Substitutions in a minibinder against a putative tRNA methyltransferase

The target was a putative tRNA (cmo5U34)-methyltransferase from Actinomycetaceae, possibly a single domain of the full protein.

Target sequence: MGCSTGELITKLANYNSRTKSVNWVGIDNSIEMVEKARESCKQFDNIEIILGDIVDYELQTCDYVVDFLTSQFLNKTTQLTLFSKIYNSLKERGAFFLYTKILQEDSFFQDLSSVMYNRFKISNGLSPSHVLSKSESVYGVIKPEPQHVMLNLLHEAGFQKILPIIRFLNFEGYLAVRV

Its site centered on two strands, one carrying V22 and W24 and the other Y64 and V66, with F68, F97 and Y99 nearby. The starting design, a 76-residue minibinder, paired its own strand with both and laid helices over the neighboring side chains.

Starting sequence: MSDEFNIYLIGPEFIKNFPKGIFKKARKKLEKILKDADKDKAEEVLEKFGEELKKAFINNPEEGLALLIEFFIKFH

Computed backbone of the complex, before any changes:
């Protein structure tokens, strides 16, 4: 562990003077969100905000794709289609960062995680009525899957190097690298 | 020419928070971690980064992911 980690840090510390130019492309299907973001970002030459459905959008060759709390609204067939498109659009050694809701297979831990997440939201300033309203808005709409299903989908999409990197209650982040 | 990185962002929380400088803030936090750590000892850098990453995810998961992405940009 330390040998591999030490090699990476040393290599990039020695290369740390390189300048990287980052181009960002945001995609969202809400016209209101896109218009607000475009207005707020108009002074930046390296940012593009696109009105589109990521499931249908033709991705250009890219270094990274970030999917944050969007995949949980898609059924498995659509998720596989999206993840396969992402895989094919990534450069060699490009990466897919996925943060999504997952399903706890044990009902006790599913219940406990839900209770603790609601308490966490309230402790961070949401009213109980707002927490309930949010739960009602996602009822029957979110399609979380267990970790092993998510890992299988990413593998079926073409990723051979997949790492769960963080878990917070019913949420998990994945790093998937195209090699 | 300098290296050019192309990144797609999907998710309404990123679209909402991008104008508020979520990646700029993450980059500054990463730079502080690297400045305060002994860069000759990879384990010490990764331990401090892991602590800050965990705190960021607990506080606001989009901030945690932004910090992780900036780490990968920096060390790619």

All structures and binding effects were computed and would need testing by experiment. Each mutant was built on the best design so far, the current lead, and compared with it.

The predicted effect of D38S/K74E on binding was neutral. Binder position 38, in a loop, had no steady target contact with either side chain. Position 74, in helix 4, went from no steady contact to just grazing target K20, apparently too little for the opposite charges to matter. The starting design remained the lead.

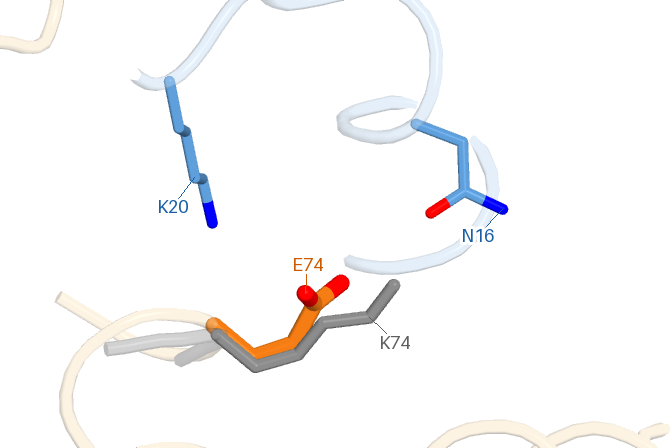
K74E near target N16 and K20, with the old side chain gray, the new one orange and target residues blue. These views use one predicted model apiece and draw its polar contacts as dashes; the text follows the consensus of the predictions, so the two can differ.

Predicted affinity for the I7W mutant fell sharply. Binder I7, in the strand, had packed against target V22, W24 and Y64 while its backbone hydrogen-bonded to N23 and V25. With tryptophan the complex could not be modelled reliably, so the new contacts were unknown, but the large ring probably did not fit.

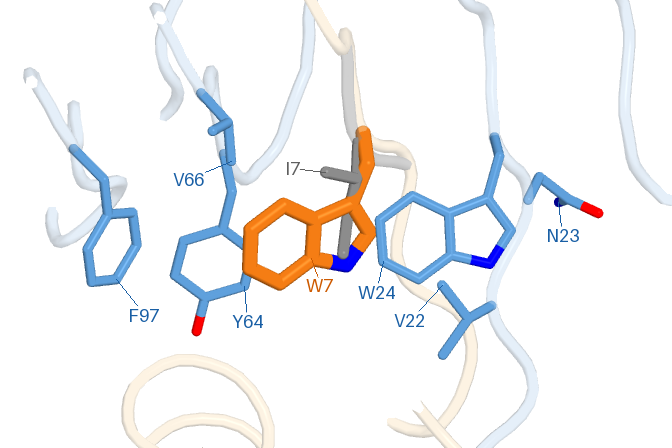
I7W with target V22, N23, W24, Y64, V66 and F97.

Modelled binding placed F5K/I73F far below the current lead. Binder F5, in the strand, had rested on target K20, V22, D63 and Y64. Lysine kept the backbone pairing and the D63 contact, but gave up the other packing and brought a positive charge close to K20. In helix 4, phenylalanine at binder position 73 touched target V22 in place of W24. Either substitution could have contributed.

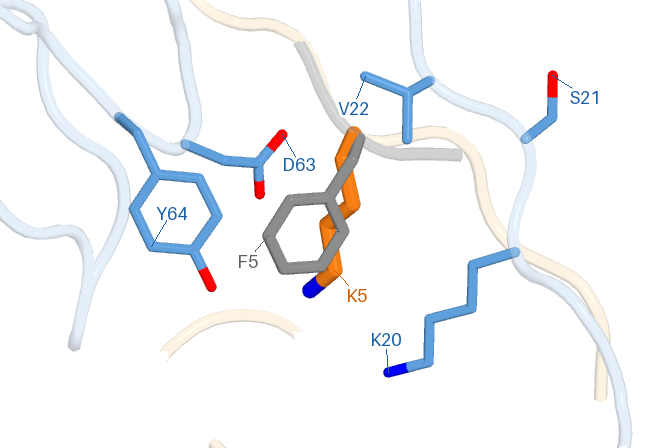
F5K with target K20, S21, V22, D63 and Y64.

For F72L/I73L, predicted binding was weaker than that of the current lead. Binder F72, in helix 4, had reached target Y64, F97 and L175, whereas leucine touched only Y64 and lost the backbone hydrogen bond to it. Leucine at 73 exchanged target W24 and Y64 for V22. The pair stayed hydrophobic but seemed to fill the surface less well.

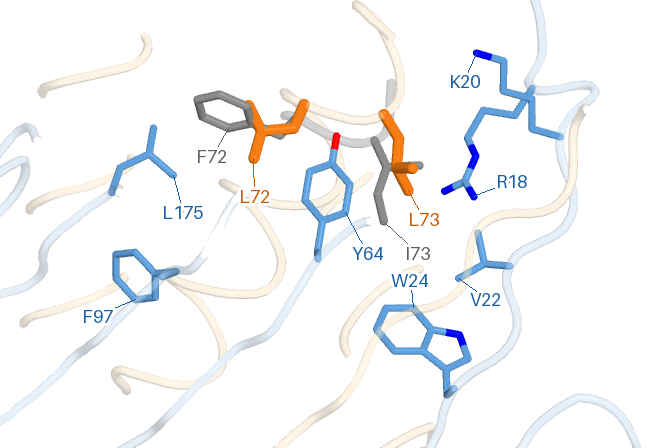
F72L/I73L with target R18, K20, V22, W24, Y64, F97 and L175.

The binder with I7F was predicted to underperform the current lead by a wide margin. Phenylalanine kept the isoleucine's contacts and added target V66, but binder F72 lost its hydrogen bond to target Y64, and binder I73 left target W24. Taken with I7W, this suggested that an aromatic ring here crowded the interface.

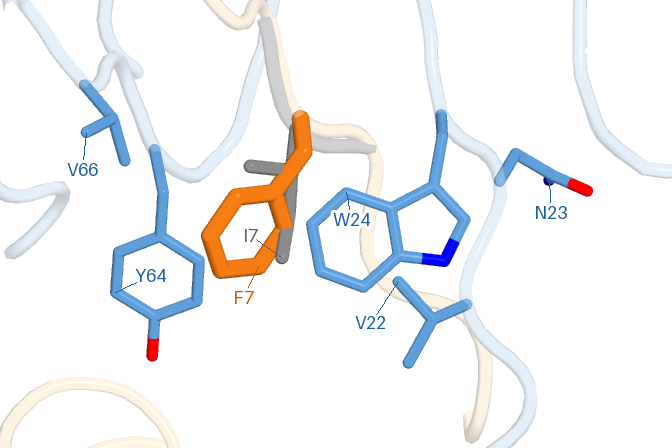
I7F with target V22, N23, W24, Y64 and V66.

The computed effect of P19A on binding was positive. Proline, in binder helix 1, had touched target S40 and C41, and alanine touched only S40. Meanwhile binder F18 gained target F44, and other contacts came and went. Removing the rigid ring may have let the helix settle differently, though the contacts gave no clear explanation. P19A became the lead.

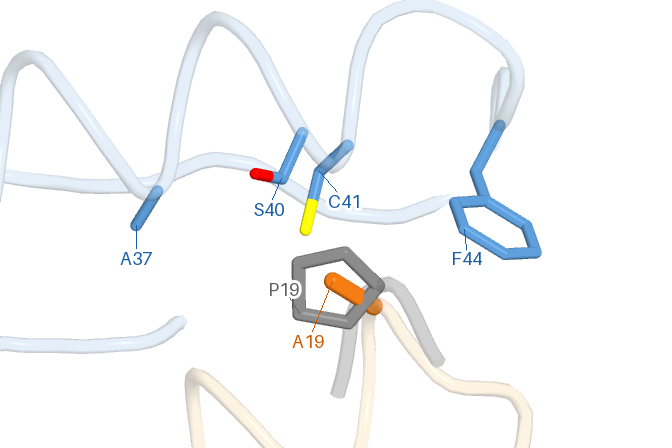
P19A with target A37, S40, C41 and F44.

Predicted affinity for the L9F mutant went down. Binder L9, in the strand, had bridged target W24 and V66. Phenylalanine kept W24 and the backbone pairing but lay against V25 and G26 instead of V66. Binder F18 and A19 also lost target F44 and S40, respectively, so the ring may have nudged helix 1 aside.

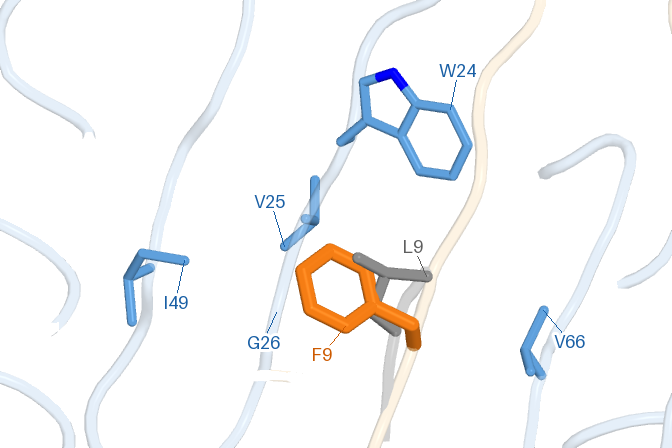
L9F with target W24, V25, G26, I49 and V66.

Computed binding put I73K below the current lead. In the lead, binder I73 lay on target V22, W24 and Y64. Lysine kept V22 and Y64 and gained a backbone hydrogen bond to Y64, but lost W24, as phenylalanine and leucine had. A flexible, charged side chain probably suited this hydrophobic patch poorly.

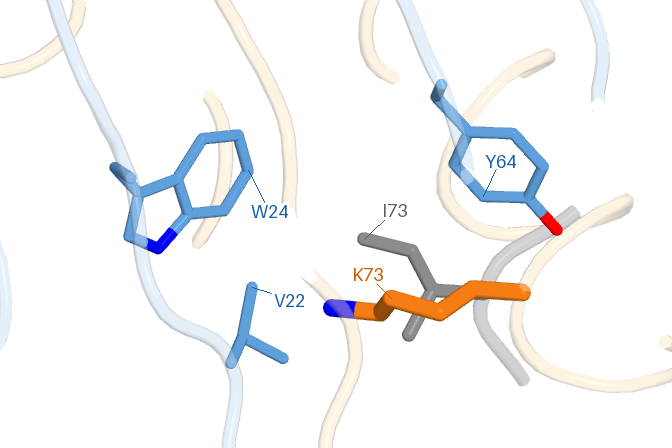
I73K with target V22, W24 and Y64.

For A42T/I73K, modelled binding was much weaker than that of the current lead. Lysine again missed target W24. Binder A42, in helix 3, had touched target I9 and L12, while threonine touched G6 and I9. Since I73K alone had cost less, the larger, polar threonine probably added a penalty.

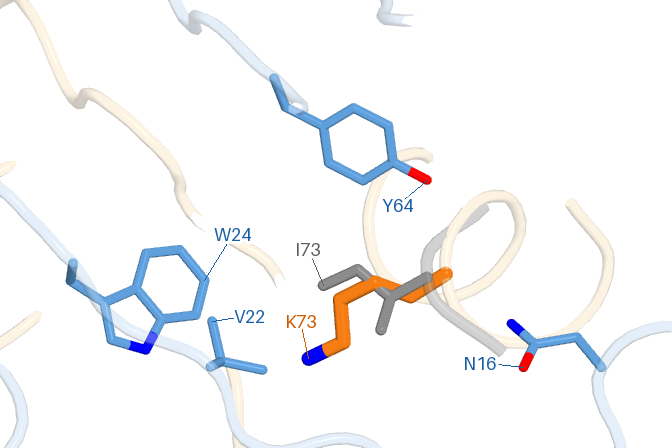
I73K with target N16, V22, W24 and Y64.

The binder with P61F was expected to bind less well than the current lead. Proline, in helix 4, had packed against target F68 and Y99. Phenylalanine kept both and reached I166, but binder L65 lost target Y99. The ring may have displaced its neighbor, or the helix may have benefited from proline's rigidity.

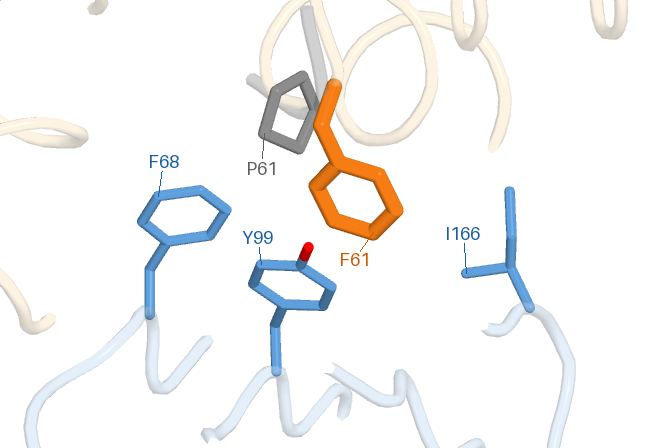
P61F with target F68, Y99 and I166.

The modelled effect of D3E on binding was neutral. Both acidic side chains, at the start of the binder strand, formed a salt bridge with target R18. Glutamate also showed backbone pairing with target S21, without evident benefit, and the lead was unchanged.

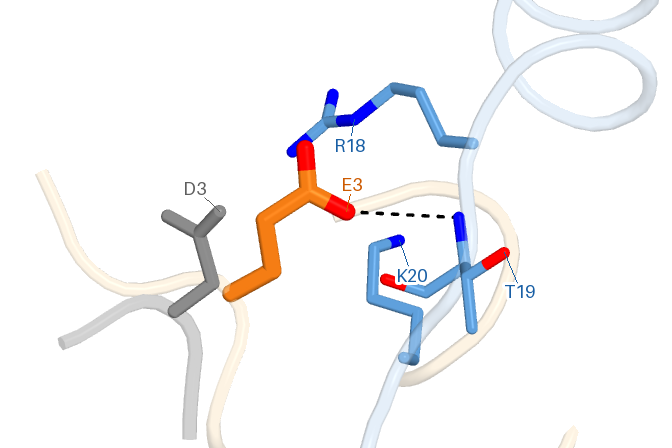
D3E with target R18, T19 and K20.

Predicted affinity for the F5I mutant went up. Isoleucine kept all the phenylalanine's partners, target K20, V22, D63 and Y64, along with the backbone pairing. Binder H76 gained target K20 and a hydrogen bond to D63, although binder I73 lost target Y64. Beta-branched residues favor strands, and the smaller side chain may have made room for the binder's C-terminus. The new lead carried F5I/P19A.

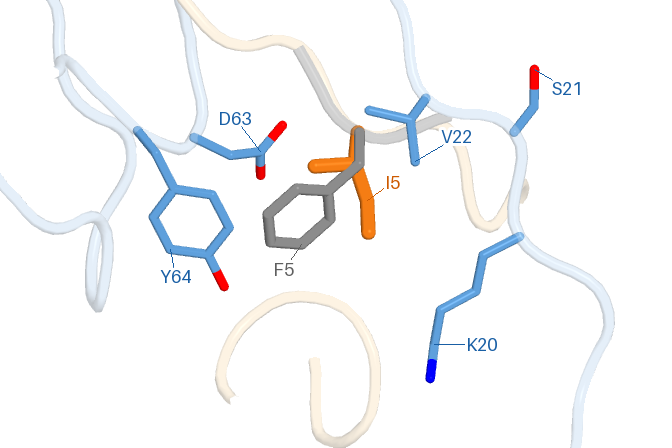
F5I with target K20, S21, V22, D63 and Y64.

Modelled binding placed G11P far below the current lead. Glycine, in the loop after the binder strand, had only brushed target I27, F68 and T70. Proline packed against F68, but binder I10 lost target D67 and binder H76 lost its new contacts. The turn probably needed a backbone shape open to glycine and closed to proline.

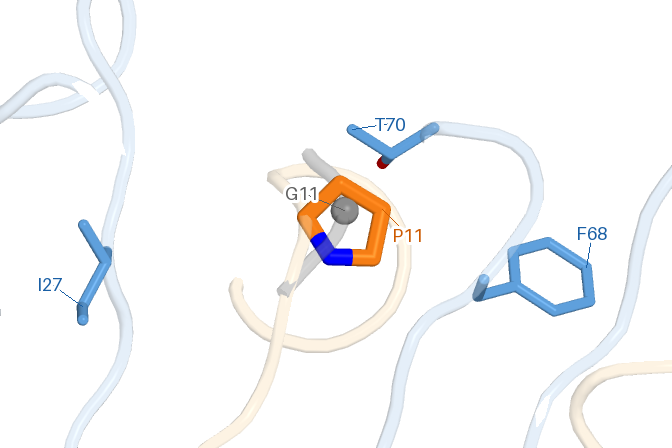
G11P with target I27, F68 and T70.

For D3E/I10L, predicted binding was stronger than that of the current lead. Binder E3 kept its backbone pairing with target S21 but lost the R18 salt bridge and the K20 contact. At the strand's other end, binder I10 had touched target I54, D67 and T70, whereas leucine nestled among hydrophobic I27, I54, V65 and I86. Its backbone hydrogen-bonded to T70 instead of F68, and binder G11 now paired with target I27. Because D3E had been neutral on an earlier lead, I10L was the likelier source of the gain. Both were carried forward.

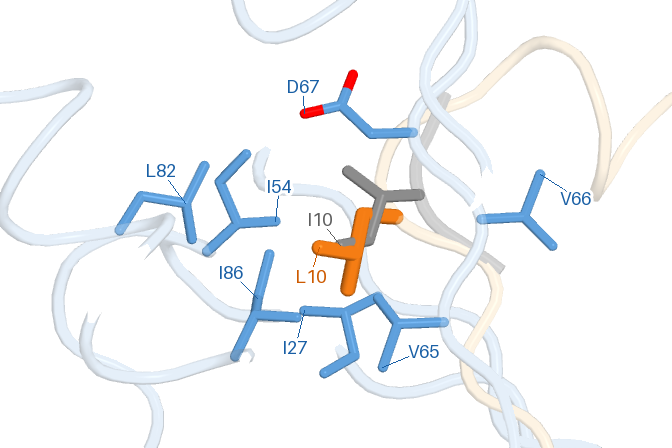
I10L with target I27, I54, V65, V66, D67, L82 and I86.

The binder with F23W was predicted to underperform the current lead. Both rings, in helix 2, lay against target W24. With tryptophan, binder F18, L65 and F72 lost target F44, F97 and A95, respectively, suggesting that the extra bulk disturbed the surrounding helices.

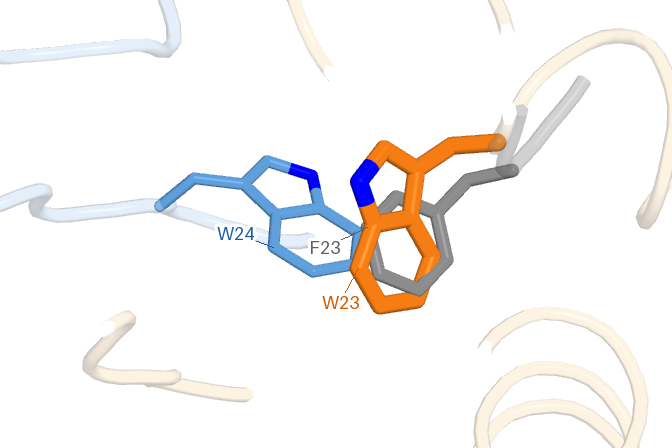
F23W with target W24.

The best design overall was D3E/F5I/I10L/P19A, with a confidently modelled interface and predicted binding far better than that of the start.

Final sequence: MSEEINIYLLGPEFIKNFAKGIFKKARKKLEKILKDADKDKAEEVLEKFGEELKKAFINNPEEGLALLIEFFIKFH

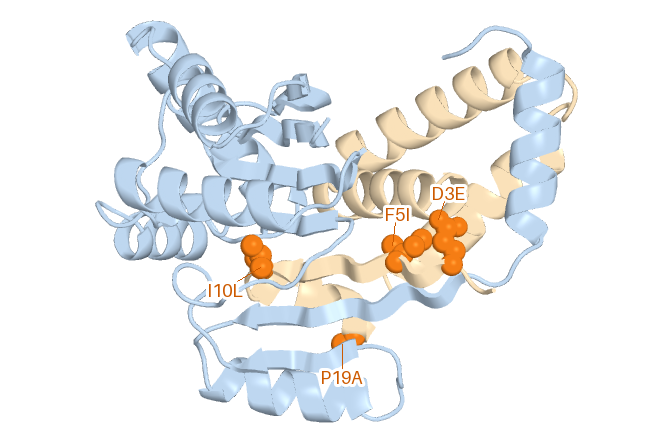
The final complex, with the target pale blue, the binder pale orange and side chains that differ from the start as orange spheres.

For this target, the predictions favored a binder strand paired on both edges, with target S21 to I27 and D63 to V66, and carrying aliphatic side chains at key positions. These were isoleucine at binder positions 5 and 7 over target V22 and Y64, leucine at 9 between target W24 and V66, and leucine at 10 reaching toward target I86. Binder N6 and Y8 added hydrogen bonds and packing, but were never varied.

Outside the strand, the predictions favored glycine at binder position 11, alanine at 19 and 42, phenylalanine at 23 and proline at 61. They also supported keeping binder F72 against target F97 and L175, and binder I73 against target W24. The substitutions at binder positions 3, 38 and 74 seemed to matter little. The changes to avoid were aromatic rings at binder positions 7, 9 and 61, tryptophan at 23, proline at 11, and lysine at 73 and probably at 5.